# Editing a nanobody against a cellobiose-specific IIA protein

The target was the PTS system cellobiose-specific IIA protein from Erysipelotrichaceae bacterium.

Target sequence: MKNMELTCFNIISNAGAAKSAFLDALSAIKIKQFDSAKTKLKEGEHFLREAHKTHMGIISQEASGIKTEFSLLLMHAEDQINTAEIIKILVDELIQLYPKK

Starting nanobody, numbered sequentially along the chain: QVQLQESGGGLVQAGGSLRLSCAASGSILSIGVTGWYRQAPGKQRELVAAINKNGATLYANSVKGRFTISRDNAANTVYLQMNSLKPEDTAVYYCNVQIFLDDGGSYSYWGQGTQVTVSS

Modelled complex:
Amino acid sequence: MKNMELTCFNIISNAGAAKSAFLDALSAIKIKQFDSAKTKLKEGEHFLREAHKTHMGIISQEASGIKTEFSLLLMHAEDQINTAEIIKILVDELIQLYPKK
Amino acid sequence: QVQLQESGGGLVQAGGSLRLSCAASGSILSIGVTGWYRQAPGKQRELVAAINKNGATLYANSVKGRFTISRDNAANTVYLQMNSLKPEDTAVYYCNVQIFLDDGGSYSYWGQGTQVTVSS
């Protein structure tokens, strides 16, 4: 990827926004703001899709024969997107523990 | 077919300000990740600031607090406000936009650059 810095920036920023939105959804459920929680979940899913789309740019580049150089920035981007996925899974499960009606 | 045009460069005294503009011939700035890069003579091009389509920003440590990146979607323009300029900010400044596609493809567009010269 010729502009790896922009690619990693986009992954990190969208993964961070996804994590925040998922945690906001959980907070909204705790105080029975169910419509707000639904909106936050959709926002989180949007940001996570953007992070995955950007991450696919790295995968596609390697599949086309352009080798990706290792960097700490790339490793940070990889761990941030994985962390956002894990938080989504945990938030989805934690929401099920709260009464809905 | 898509073109990026930088403008706003010039000669300025240390401590002064400039605002760079990156204008696009289409709406690509609203859907892509835009970065300002700079390249001083004999040095590699380096990322200075970036903004993604959601408005998140990133700054190089050397410019943090002095430079501000922003976007005006109606004008199809991304700006770099440069304050408290130093001689070491002297470089050609380039605008780059990367667009990431759902299938994993991407497009990258570069402008021609605008010279910024900061005199001591």
């Amino acid at each position: 990827m010729k502009n790896m810095e922009l690619t990693c920036f986009n992954i990190i920023s969208n993964a961070g926004a996804a994590k925040s939105a998922f945690l906001d959804a959980l907070s909204a459920i705790k105080i029975k703001q169910f419509d707000s929680a639904k909106t936050k979940l959709k926002e989180g899913e949007h940001f996570l899709r953007e992070a995955h789309k950007t991450h696919m740019g790295i995968i596609s580049q390697e599949a086309s024969g352009i080798k990706t150089e290792f960097s700490l920035l790339l490793m940070h981007a990889e761990d941030q997107i994985n962390t956002a996925e894990i938080i989504k899974i945990l938030v989805d499960e934690l929401i099920q523990l709260y009464p809905k009606k | 077919q898509v073109q990026l045009q930088e403008s706003g460069g010039g000669l300025v005294q240390a401590g002064g300000s400039l605002r760079l503009s990156c204008a696009a011939s289409g709406s690509i700035l609203s859907i892509g990740v835009t970065g300002w890069y700079r390249q001083a003579p004999g040095k590699q091009r380096e990322l200075v600031a970036a903004i993604n389509k959601n408005g998140a920003t990133l700054y190089a440590n050397s410019v943090k607090g002095r430079f501000t990146i922003s976007r005006d979607n109606a004008a199809n323009t991304v700006y770099l406000q440069m304050n408290s300029l130093k001689p070491e900010d002297t470089a050609v400044y380039y605008c780059n936009v990367q667009i990431f596609l759902d299938d994993g493809g991407s497009y990258s567009y570069w402008g021609q650059g605008t010279q910024v010269t900061v005199s001591s």

All structures and changes in binding described here were predicted by computation, and none was measured.

## 1. Aspartate 102 to glutamate, glycine 104 to alanine

Changing aspartate 102 to glutamate and glycine 104 to alanine in the binder's CDR3 gave a mutant that scored far below the starting design, then the current lead. Asp102 had formed a salt bridge with target Lys53, while Gly104 had grazed target Met56, Gly57 and Ser60. The mutant could not be placed reliably on the target, although it kept the negative charge.

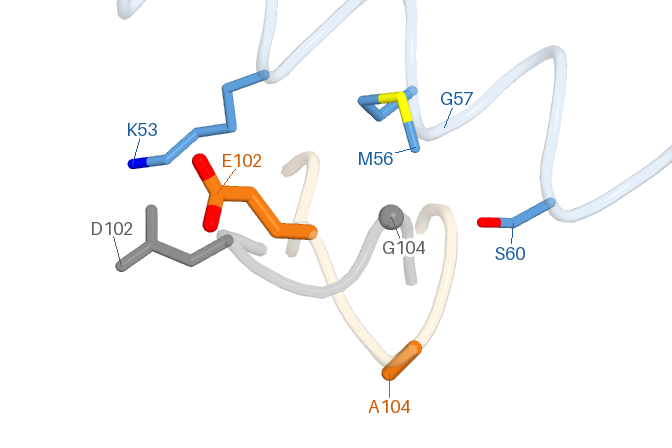
Aspartate 102 to glutamate and glycine 104 to alanine, with old side chains gray, new ones orange, and target Lys53, Met56, Gly57 and Ser60 blue. Throughout, dashed lines are the polar contacts of just the one model drawn; the text goes by what most predictions agree on, which may be fewer bonds.

## 2. Threonine 34 to proline

The edit of threonine 34 to proline ranked worse than the current lead. This CDR1 residue had only brushed target Leu6, and the mutant had no dependable pose. Proline lacks a backbone amide hydrogen and may have distorted the chain beside binder Val33, which rested against target Leu6, Phe9 and Asn10.

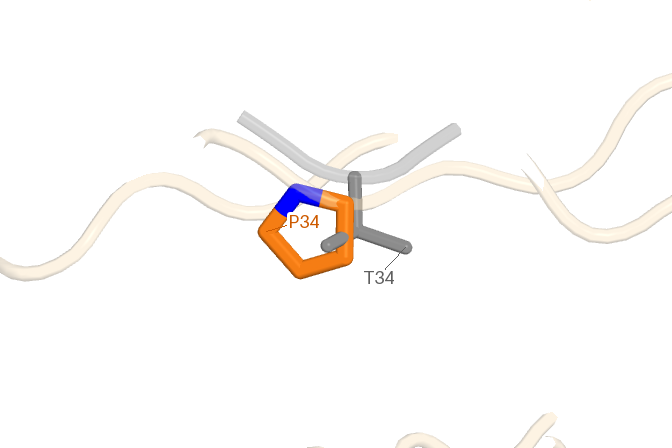
Threonine 34 to proline, overlaid on the earlier pose, with no target residue near enough to draw.

## 3. Leucine 58 to tryptophan, aspartate 102 to asparagine, glycine 104 to lysine

Together, leucine 58 to tryptophan, aspartate 102 to asparagine and glycine 104 to lysine were inferior by the score. Leu58 in CDR2 had lain against target Phe9, where tryptophan may have been too bulky. The other edits removed the charged partner of target Lys53 and added a positive charge nearby. The new contacts were uncertain, and no edit could be singled out.

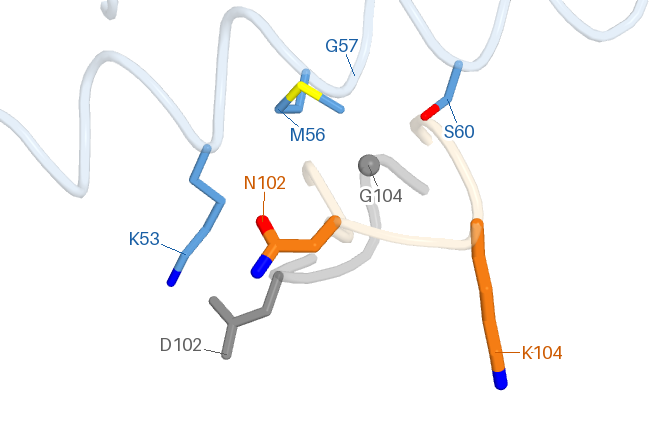
Aspartate 102 to asparagine and glycine 104 to lysine, with target Lys53, Met56, Gly57 and Ser60.

## 4. Asparagine 52 to histidine, aspartate 102 to tyrosine, glycine 104 to leucine

A mutant combining asparagine 52 to histidine, aspartate 102 to tyrosine and glycine 104 to leucine ranked far worse. Binder Asn52 had touched target Phe9 and hydrogen-bonded to target Asn10 and Ser13. No trustworthy pose emerged. A histidine ring may not have reproduced the compact amide's bonds, and tyrosine could not replace the salt bridge.

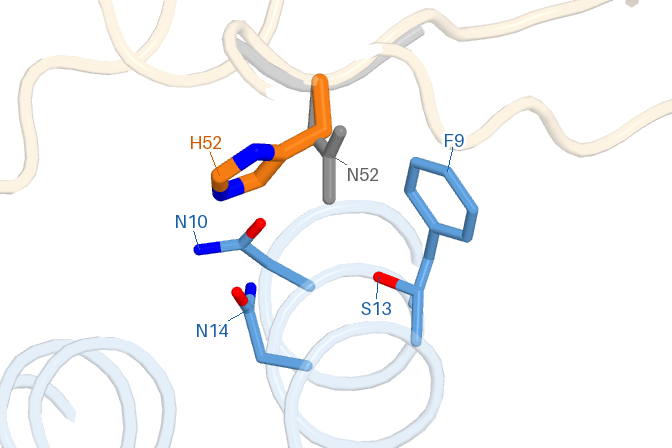
Asparagine 52 to histidine, overlaid on the earlier pose, with target Phe9, Asn10, Ser13 and Asn14.

## 5. Glycine 104 to leucine

On its own, glycine 104 to leucine scored far below the current lead. Light contact with target Met56, Gly57 and Ser60 gave way to an uncertain placement of the binder. The loop perhaps passed too near the target helix to admit leucine, or needed a backbone shape that favors glycine. This edit alone could have accounted for the previous mutant's result.

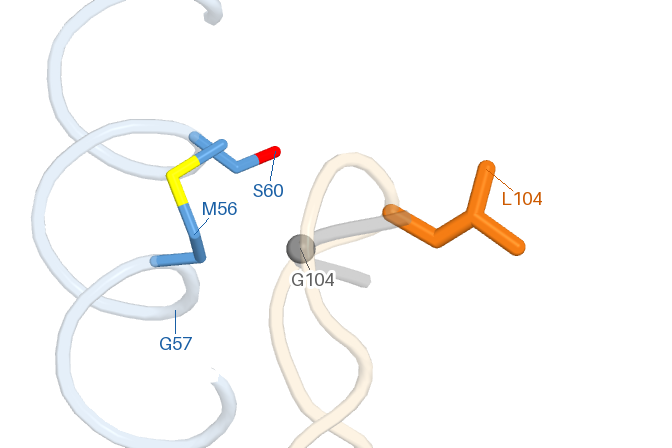
Glycine 104 to leucine, overlaid on the earlier pose, with target Met56, Gly57 and Ser60.

## 6. Aspartate 102 to proline

Changing aspartate 102 to proline was far inferior by the score. The carboxylate that had paired with target Lys53 was gone, and no reliable complex was predicted. Because proline also constrains the backbone, the loss could have reflected charge, loop shape or both.

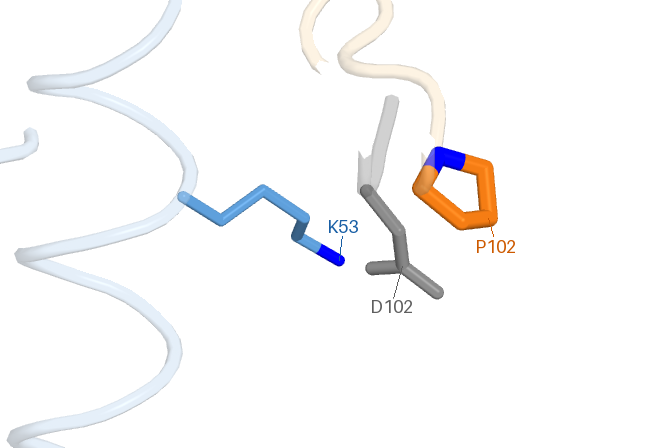
Aspartate 102 to proline, overlaid on the earlier pose, with target Lys53.

## 7. Lysine 53 to aspartate

With lysine 53 to aspartate, the binder ranked about level with the current lead, and the edit was not kept. The binder's Lys53 had formed a salt bridge with target Glu50 but also sat near the target's own Lys53. Aspartate lost that bridge and faced the like charge of Glu50, while binder Phe100 gained contact with target Lys53. These changes appeared to cancel.

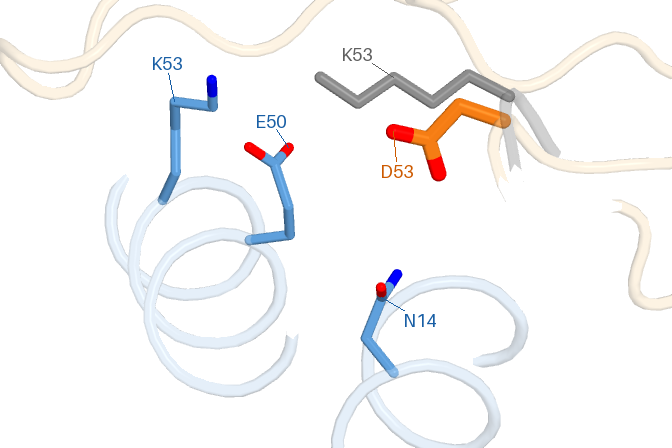
Binder lysine 53 to aspartate, with target Asn14, Glu50 and Lys53.

## 8. Glycine 35 to asparagine

The mutant carrying glycine 35 to asparagine ranked far worse. Gly35 had made only glancing contact with target Leu6, against which binder Val33, Tyr37 and Leu47 also lay. The mutant's pose was unresolved, but a side chain here plausibly filled space that the leucine needed.

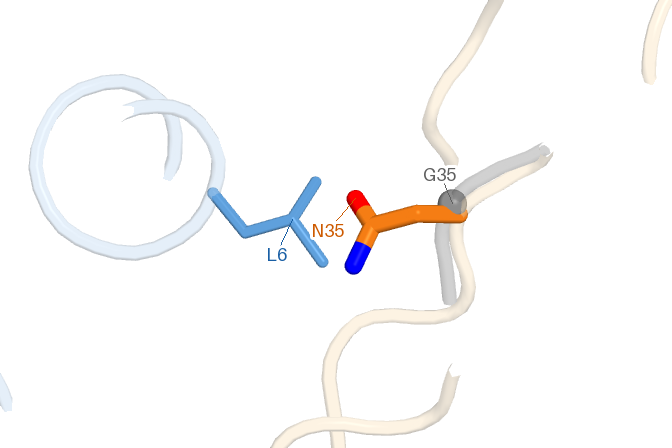
Glycine 35 to asparagine, overlaid on the earlier pose, with target Leu6.

## 9. Alanine 50 to valine, threonine 57 to asparagine, serine 108 to proline

Alanine 50 to valine, threonine 57 to asparagine and serine 108 to proline jointly scored far below the current lead. Ala50 had sat against target Phe9, Thr57 had skimmed it, and Ser108 had hydrogen-bonded to target Asn3. Crowding of the ring and loss of the serine hydroxyl were both possible causes, with no credible pose to distinguish them.

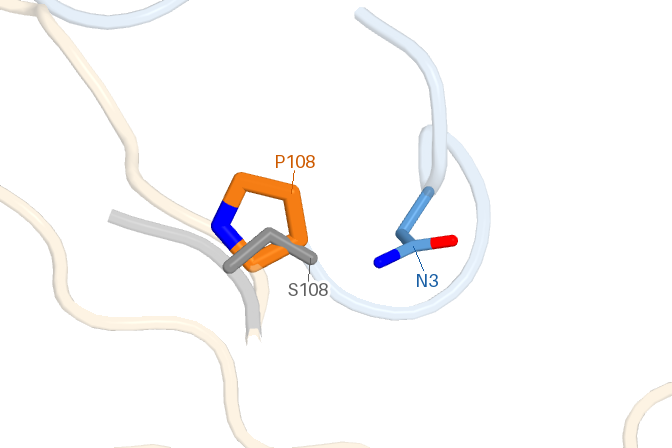
Serine 108 to proline, overlaid on the earlier pose, with target Asn3.

## 10. Phenylalanine 100 to asparagine, aspartate 102 to phenylalanine, glycine 104 to asparagine

The combination of phenylalanine 100 to asparagine, aspartate 102 to phenylalanine and glycine 104 to asparagine was far inferior by the score. CDR3 lost the ring that had covered target Thr7 and Thr54, the charge paired with target Lys53, and a flexible glycine. Any of these might have mattered, and the new contacts could not be assigned.

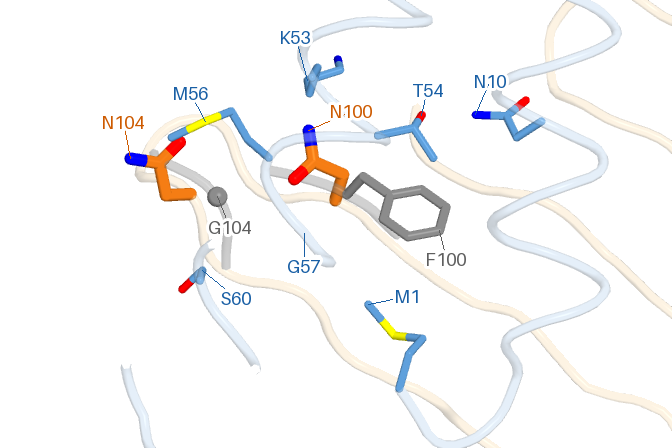
Phenylalanine 100 to asparagine and glycine 104 to asparagine, overlaid on the earlier pose, with target residues including Asn10, Lys53, Thr54 and Ser60.

## 11. Leucine 101 to glycine, serine 106 to threonine, tyrosine 107 to phenylalanine

A mutant with leucine 101 to glycine, serine 106 to threonine and tyrosine 107 to phenylalanine scored above the starting design and became the current lead. Position 101 still grazed target Lys53, position 106 shifted its faint contact from target Met1 to Gly57 and Gln61, and position 107 had no consistent partner before or after. These contacts explained little. Binder Gln98, however, gained a hydrogen bond to target Thr7, suggesting that the loop had settled differently.

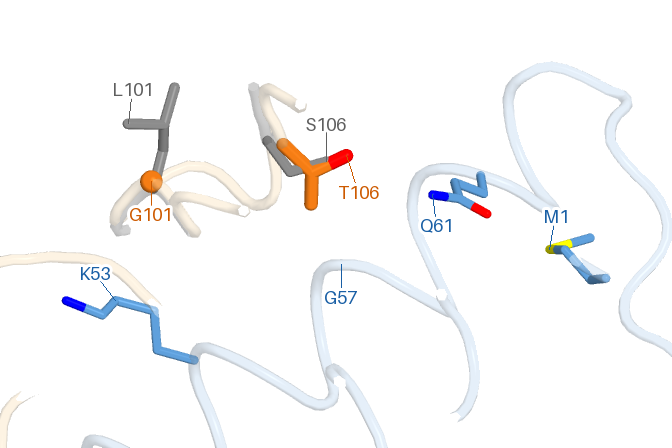
Serine 106 to threonine and leucine 101 to glycine, with target Met1, Lys53, Gly57 and Gln61.

## 12. Lysine 53 to alanine

Editing the binder's lysine 53 to alanine ranked better than the current lead, and the edit was carried forward. Alanine made no lasting contact, giving up both the salt bridge to target Glu50 and the close approach to target Lys53. Lysine and aspartate had each met a like charge here, so a neutral residue may have suited this mixed patch better than either.

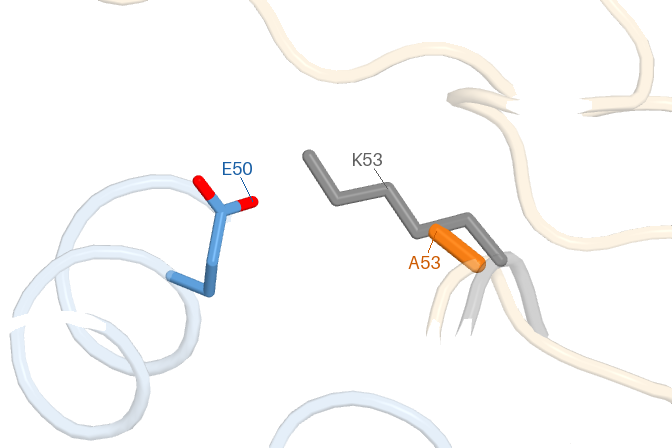
Binder lysine 53 to alanine, with target Glu50.

## 13. Asparagine 54 to threonine, phenylalanine 100 to asparagine

Pairing asparagine 54 to threonine with phenylalanine 100 to asparagine scored far below the current lead. Thr54 in the binder kept contact with target Phe47 but lost the hydrogen bond to target Asn14. Asn100 still met target Lys53 and Thr54, even hydrogen-bonding to the latter, but no longer reached target Thr7. Binder Tyr37 and Leu47 also lost their packing against target Leu6, and binder Asn52 its bond to target Asn10. The new hydrogen bond apparently could not offset this wider loosening.

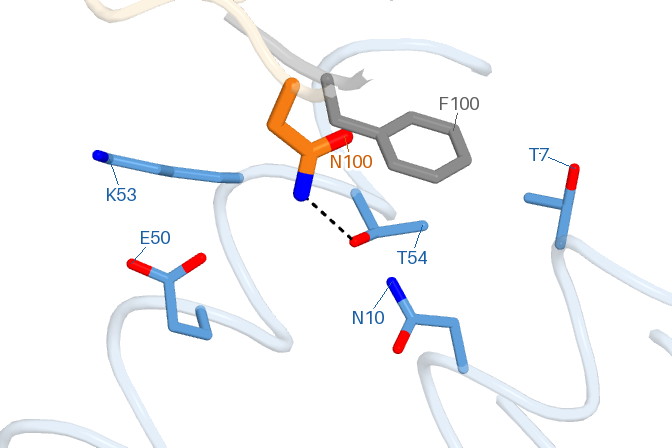
Phenylalanine 100 to asparagine, with target Thr7, Asn10, Glu50, Lys53 and Thr54.

## 14. Threonine 57 to valine, phenylalanine 100 to tyrosine

Threonine 57 to valine with phenylalanine 100 to tyrosine was superior by the score, and both edits entered the current lead. Val57 skimmed target Phe9 as threonine had. Tyr100 kept the ring's packing against target Thr7, Lys53 and Thr54, added Asn10, and hydrogen-bonded to the side chain and backbone of Thr7. The backbone of binder Gly104 lost a hydrogen bond to target Ser60. The added hydroxyl was a plausible source of the gain, although neither edit was tested alone.

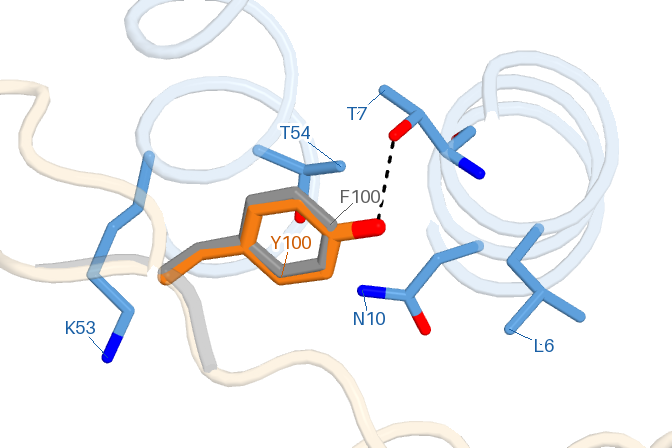
Phenylalanine 100 to tyrosine, with target Leu6, Thr7, Asn10, Lys53 and Thr54.

## 15. Glutamine 98 to lysine, tyrosine 100 to methionine, phenylalanine 107 to serine

With glutamine 98 to lysine, tyrosine 100 to methionine and phenylalanine 107 to serine, the mutant ranked far worse. Gln98 had hydrogen-bonded to target Asn3 and Thr7, and Tyr100 to Thr7, whereas Phe107 had no regular partner. No convincing pose remained, possibly because the amide and aromatic hydroxyl serving this polar network were removed together.

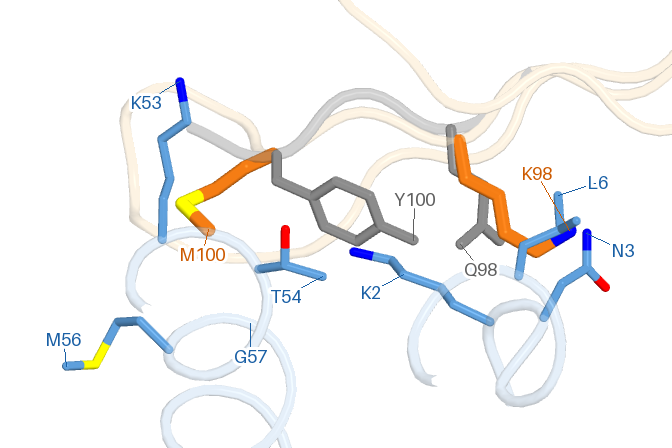
Tyrosine 100 to methionine and glutamine 98 to lysine, overlaid on the earlier pose, with target residues including Asn3, Leu6, Lys53 and Thr54.

## 16. Alanine 56 to lysine, aspartate 102 to asparagine, glycine 104 to leucine

Alanine 56 to lysine, aspartate 102 to asparagine and glycine 104 to leucine together scored far below the current lead. A long, charged side chain replaced the methyl against target Phe9, and the salt bridge to target Lys53 lost its acid. The new pose was uncertain. Leucine at 104 had been very costly alone, so the other edits could not be judged separately.

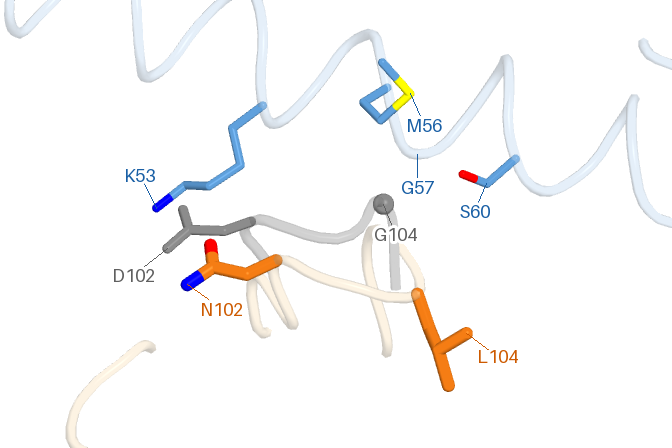
Glycine 104 to leucine and aspartate 102 to asparagine, overlaid on the earlier pose, with target Lys53, Met56, Gly57 and Ser60.

## What the predictions favored

The best design was mutant 14, carrying Ala53, Val57, Tyr100, Gly101, Thr106 and Phe107. It ranked far better than the start, and its interface was predicted with moderate confidence.

Final sequence: QVQLQESGGGLVQAGGSLRLSCAASGSILSIGVTGWYRQAPGKQRELVAAINANGAVLYANSVKGRFTISRDNAANTVYLQMNSLKPEDTAVYYCNVQIYGDDGGTFSYWGQGTQVTVSS

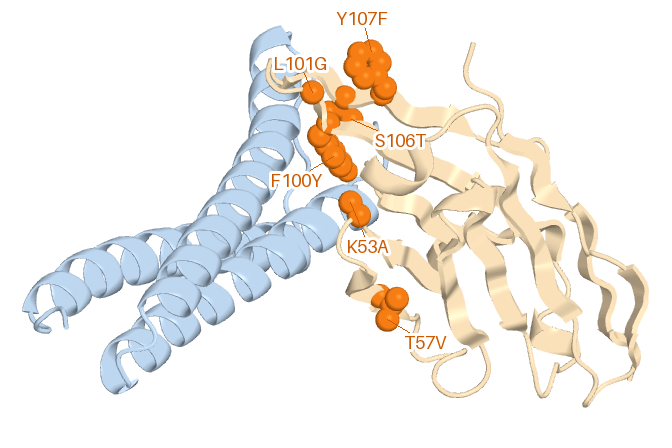
The final complex, with the target pale blue, the binder pale orange and side chains that differ from the start as orange spheres.

The predictions favored a largely nonpolar surface around target Leu6 and Phe9, supplied by binder Val33, Tyr37, Leu47, Ala50, Ala56 and Leu58. Amides served the neighboring polar residues: binder Asn52 and Asn54 bonded to target Asn10, Ser13 and Asn14, and binder Asn96 and Gln98 to target Asn3, with Gln98 also reaching Thr7. The best design bridged target Thr7 and Thr54 with a hydroxyl-bearing aromatic ring at 100 and kept aspartate at 102 opposite target Lys53, though the evidence for both came mostly from combined edits.

At binder position 53, the predictions preferred a small neutral side chain to either charge. They argued against proline at 34 or 102, and for keeping glycine at 35 and 104, where contact with the target was light but every mutant bearing a side chain ranked worse.